Designing a minibinder against glycine cleavage system H protein

The target is a crustacean H protein, the lipoyl-bearing carrier of the glycine cleavage system.

Target sequence: MTHNLVCVRRIFASIIQTKSLGRLQEQRRSFTASSFLAARLFTPKHEWVDIDGKIGTVGISDHAQQSLGDIVYCQLPNAGQELSQSGECGALESVKAASEVYSPVSGKVIEKNSACEDSPGLINTSCYGEGWLFKIELAKPEETKELMSEEKYLEFLATQE

Starting binder sequence: SETRSQRRMREERRAVRALIEDFQRIMEAAESLAEAERLLARLLERYKAEFPKFAPELEKVLGIMYEDAVEELYEAAARQ

The site combines strand residues, including Val72, Tyr73, Gln75 and Glu93, with loop residues such as Asp70 and Val95 and a helix bearing Ile11, Phe12 and Ile15. The 80-residue binder meets it mainly through its first and third helices. All structures and binding effects here, however plausible, are computed rather than measured. Each candidate is made from, and compared with, the best design so far, called the template.

If I introduce Glu12Gln/Val16Ile/Lys60Ile/Ala77Gly, does binding go down? Yes, it is predicted to drop sharply. In the template, binder Glu12 and Val16 rest against target Tyr73, and Lys60 hydrogen-bonds to the backbone of target Glu117, which an isoleucine side chain cannot do. The candidate has no reliable placement, so we cannot single out a cause.

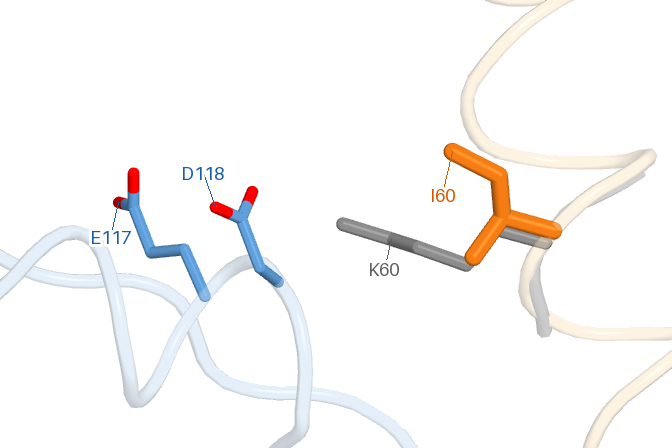
Lys60Ile overlaid on the template's pose near target Glu117 and Asp118, with the old side chain gray, the new one orange and target residues blue. The close-ups each come from a single predicted structure, whose polar contacts are dashed; the text goes by what most predictions agree on, which may be fewer bonds.

Should Ala30Glu/Ser32Ala be avoided? Yes, predicted binding falls steeply, and the binder finds no convincing position. Neither loop residue had a lasting hold on the target, so the contacts do not explain this.

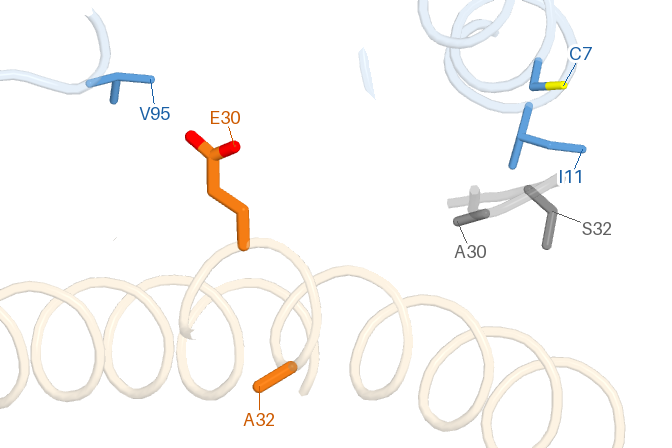
Ala30Glu/Ser32Ala overlaid on the template's pose, with target Cys7, Ile11 and Val95.

How would Ile64Met/Asp68Glu change the interaction? It would be expected to weaken it greatly. The binder shifts, though its Met64 still lies against target Val72 and Pro120. Binder Glu68 keeps the negative charge near target Asp70 and now presses against that residue, which may worsen the repulsion.

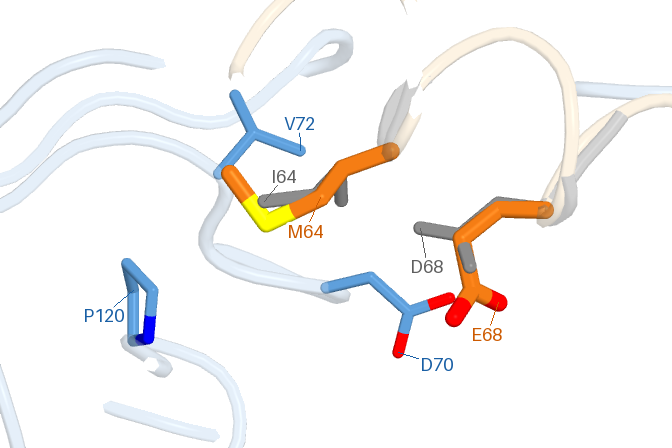
Ile64Met/Asp68Glu with target Asp70, Val72 and Pro120, the old binder overlaid on the new pose.

So if I introduce Arg17His/Ala69Phe/Leu73Ala/Ala77Val, does binding go down? Yes, the modelled drop is large. In a shifted pose, binder His17 makes a hydrogen bond to target Glu93 where arginine made a salt bridge. Binder Ala73 loses leucine's contact with target Val8, and neither Phe69 nor Val77 engages the target. Both losses could contribute.

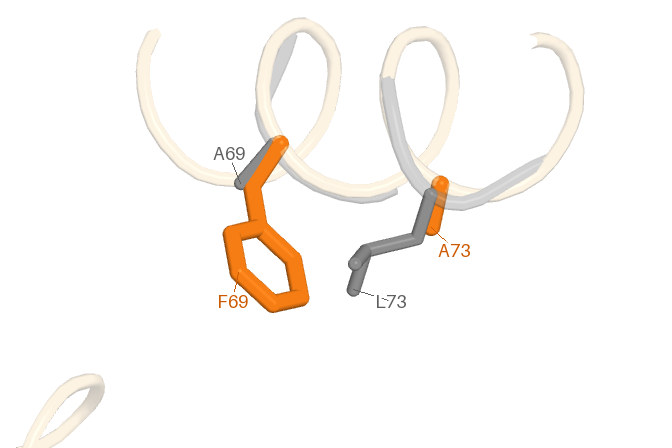
Leu73Ala and Ala69Phe, the old binder overlaid on the new pose, with no target residue near enough to draw.

Should Arg13Leu/Val16Ala be avoided? Yes, computed binding is far weaker, with no dependable pose. Binder Arg13 lay across target Tyr73 and Ala91 while forming salt bridges with Glu93 and Glu100. Leucine cannot pair with those acids, and alanine at binder position 16 offers Tyr73 less surface, so either edit may be costly.

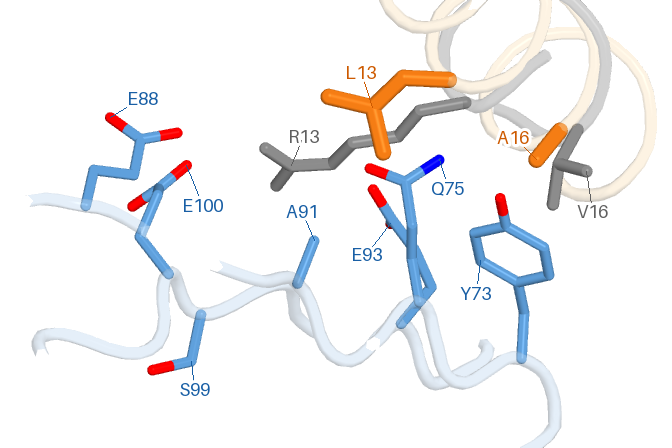
Arg13Leu/Val16Ala overlaid on the template's pose, with target residues including Tyr73, Glu93 and Glu100.

How would Met9Lys/Gln24Ala change the interaction? It is predicted to strengthen it, and this candidate becomes the template. Binder Lys9 keeps methionine's backbone hydrogen bond and packing with target Gln75, and adds hydrogen bonds to Asn78 and the Leu76 backbone. A long chain with a polar tip seems to suit this spot. Binder Ala24 gives up glutamine's hold on target Val95 and meets Phe12 as the pose moves, so the credit cannot be divided.

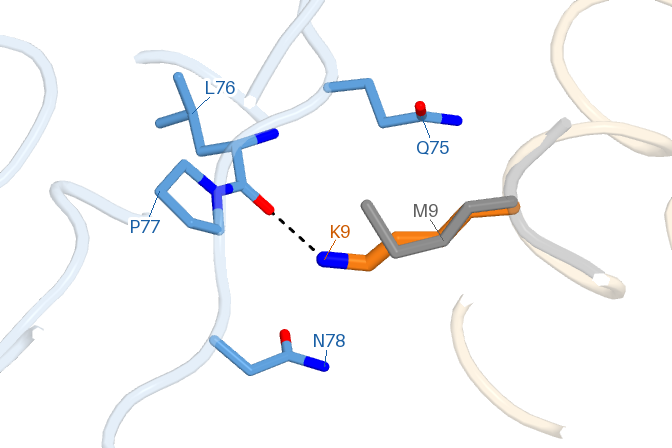
Met9Lys beside target Gln75, Leu76, Pro77 and Asn78.

If I now introduce Asp68Asn/Glu72Asp, does binding go down? No, predicted binding goes up, and both edits enter the template. Binder Asn68 removes a negative charge beside target Asp70, which plausibly helps. Yet binder Asp72 leaves glutamate's contacts with target Ile11, Ser14 and Ile15 and itself ends up near Asp70, so charge relief is an incomplete explanation. The binder also repositions, bringing its Glu67 against Ile15.

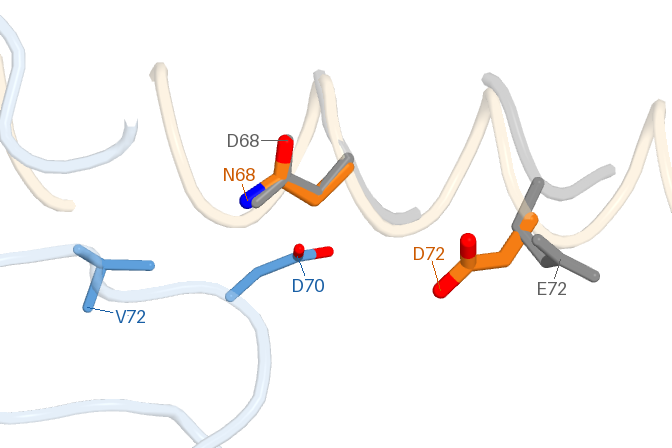
Asp68Asn/Glu72Asp with target Asp70 and Val72, the old binder overlaid on the new pose.

Should Lys9Glu/Glu37Gly/Asn68Phe/Val70Pro be avoided? Yes, binding is expected to fall heavily, and no trustworthy complex emerges. Glutamate cannot donate the hydrogen bond that binder Lys9 gave to the target's Leu76 backbone, and Gly37 removes a salt bridge with target Arg9. Glycine and proline may also destabilize the binder's helices.

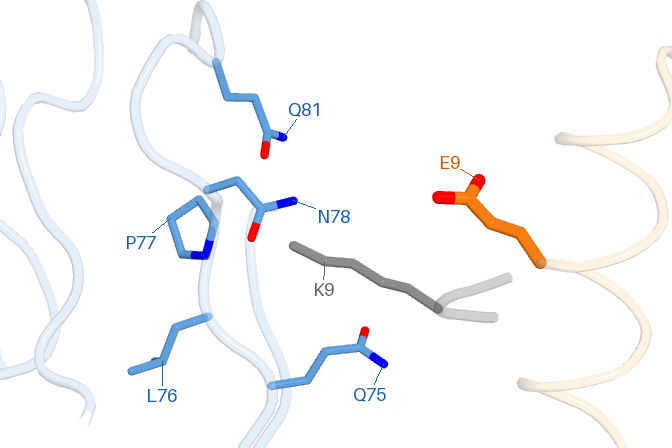
Lys9Glu overlaid on the template's pose, near target Gln75, Leu76 and Asn78.

How would Glu12Lys/Lys48Gln/Glu59Pro/Val61Asp change the interaction? It would weaken it severely in the prediction, leaving the placement uncertain. Binder Val61 sat against target Val72 and Tyr73, where aspartate would bring a charge onto a hydrophobic surface. Pro59 could disrupt the binder's third helix, and Lys12 replaces a hydrogen-bonding partner of Tyr73. These effects are not separated here.

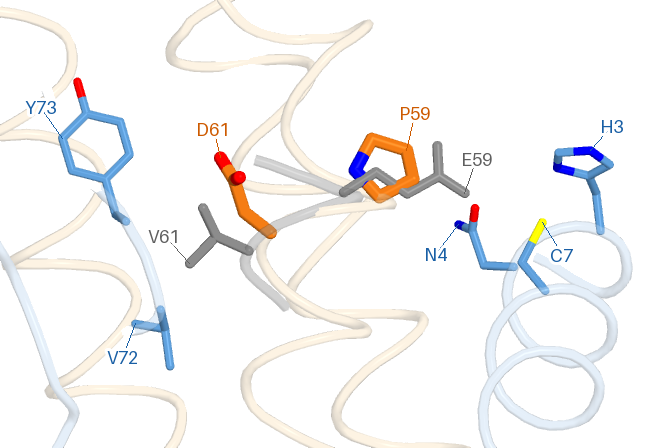
Glu59Pro and Val61Asp overlaid on the template's pose, with target residues including Cys7, Val72 and Tyr73.

So if I introduce Val16Leu/Glu67Leu, does binding go down? Yes, computed binding plunges, with no clear pose. Binder Val16 touched target Tyr73, and binder Glu67 touched target Ile15. Leucine looks reasonable beside either, but hydrophobicity does not guarantee fit. Position 16 may need valine's particular shape, although it has never been edited alone.

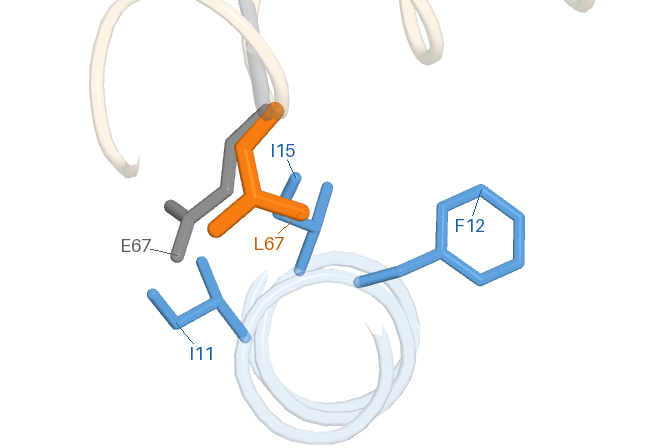
Glu67Leu overlaid on the template's pose, with target Ile11, Phe12 and Ile15.

Should Arg14Ala/Ala30Ser/Lys53Glu/Glu71Arg be avoided? No, it improves predicted binding, and all four edits carry forward. Binder position 71 trades a salt bridge with target Lys19 for one with Asp70, putting a positive charge beside an acid that also faces binder Asp72. Binder Lys60 gains packing against target Asp118. The other edited positions stay clear of the target, making Arg71 the likeliest contributor, though it is not tested alone.

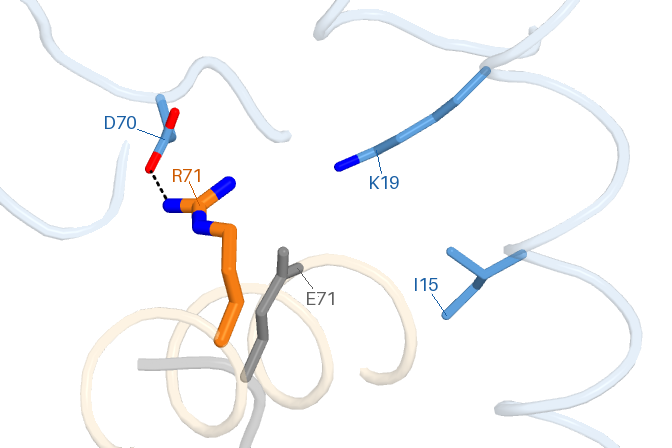
Glu71Arg with target Ile15, Lys19 and Asp70.

How would Glu12Asp/Arg13His/Glu59Gln/Asp72His change the interaction? It would be expected to weaken it markedly. The pose shifts, and the shorter binder Asp12 only grazes target Tyr73. Binder His13 keeps target Ala91 but loses Tyr73 and the salt bridges to Glu93 and Glu100. Binder His72 gains a hydrogen bond to target Asp70 and contact with Ile15, apparently too little to compensate.

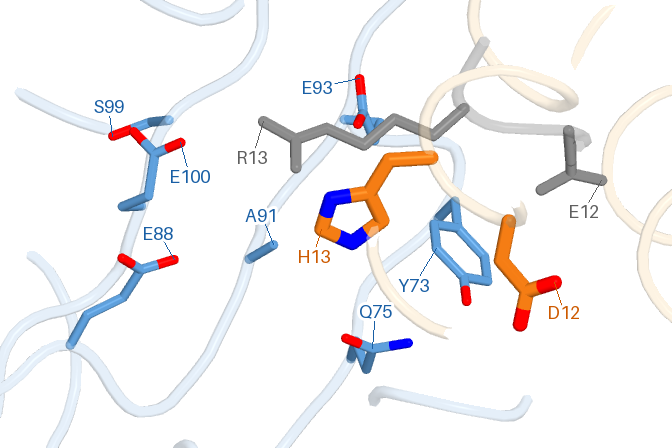
Glu12Asp and Arg13His with target residues including Tyr73, Ala91, Glu93 and Glu100.

If I introduce Ser5Val/Glu59Asn, does binding go down? No, predicted binding holds about steady, and the template stays. Binder position 5 skims target Asn78 before and after, while position 59 loses only a glancing contact with target Ile11. Despite a shift in pose, both appear peripheral.

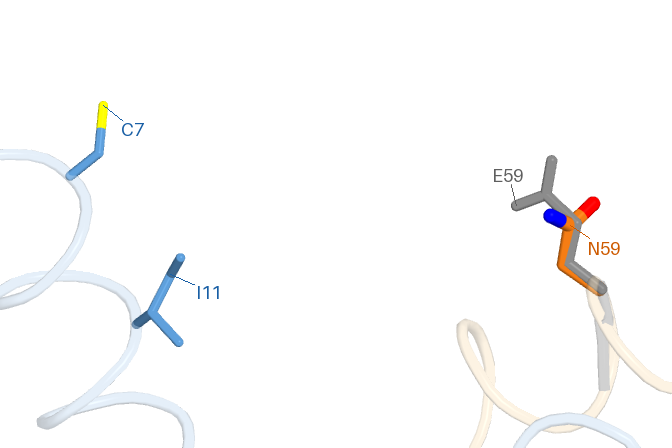
Glu59Asn with target Cys7 and Ile11.

Should Glu12Lys/Glu67Gln be avoided? Not necessarily; it is roughly neutral in the model, and the template is unchanged. Binder Lys12 loses the hydrogen bond to target Tyr73 but still lies against it, while Gln67 lets go of target Ile15. Both lost contacts seem dispensable, which suggests that the earlier candidate containing Glu12Lys suffered mainly from its other edits.

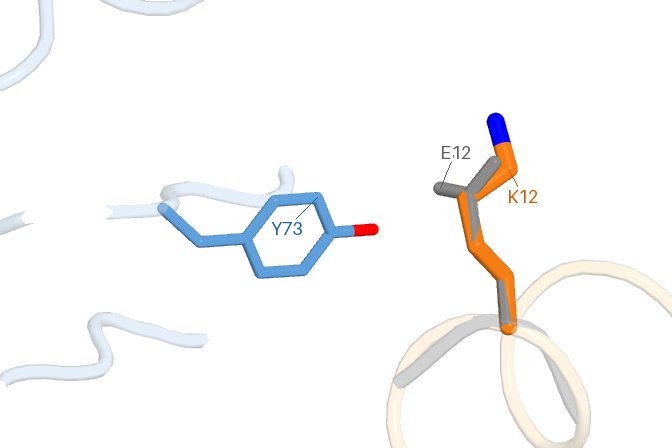
Glu12Lys beside target Tyr73, the old binder overlaid on the new pose.

How would Phe23Ile/Glu67Ser change the interaction? It is predicted to weaken it, so neither edit is kept. Binder Ile23 loses a faint contact with target Val95, and Ser67 leaves target Ile15, as Gln67 did without evident cost. More telling may be the shifted pose: binder Val61 leaves target Val72 and binder Met65 leaves Val95, although Arg17 gains hydrogen bonds to the target backbone.

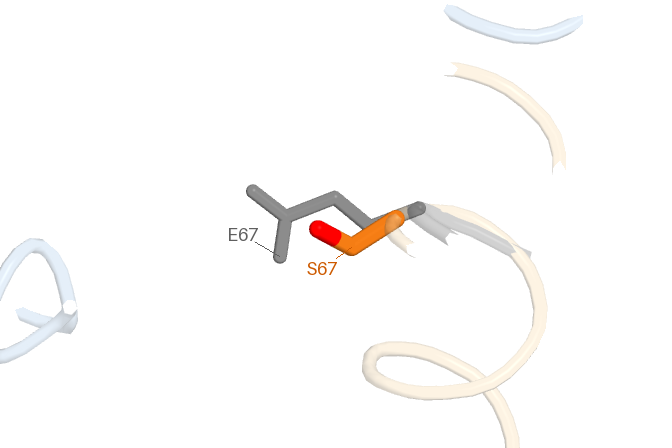
Glu67Ser, the old binder overlaid on the new pose, with no target residue near enough to draw.

The best design therefore combines Met9Lys/Gln24Ala, Asp68Asn/Glu72Asp and Arg14Ala/Ala30Ser/Lys53Glu/Glu71Arg. Its predicted binding is far better than that of the start, and its interface is modelled with confidence.

Final binder sequence: SETRSQRRKREERAAVRALIEDFARIMEASESLAEAERLLARLLERYKAEFPEFAPELEKVLGIMYENAVRDLYEAAARQ

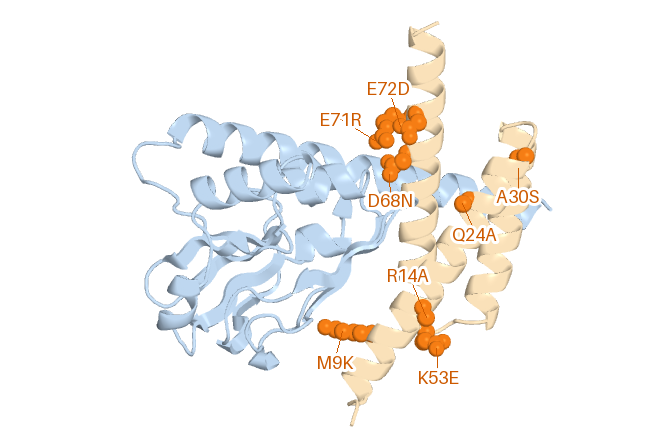
The whole final complex, with the target pale blue, the binder pale orange and side chains that differ from the start as orange spheres.

What does this target want from a binder? On the binder's first helix, the predictions favor arginines at 13 and 17 facing target Glu93, with Arg13 also reaching Glu100, and lysine at 9 for the Gln75 and Leu76 region. Target Tyr73 is well covered by a compact valine at 16 and a long side chain, glutamate or lysine, at 12.

On the third helix, they favor hydrophobic Val61, Ile64 and Met65 over target Val72, Lys60 beside Glu117, and a small neutral amide at 68 with a positive charge at 71 facing Asp70. Binder positions 5 and 59 tolerate some change.

Since edits always came in groups, the cautions are inferences. The predictions argue against replacing Arg13 or Arg17, resizing Val16, putting an acid at 61 or 68, and placing proline or glycine within the binder's helices.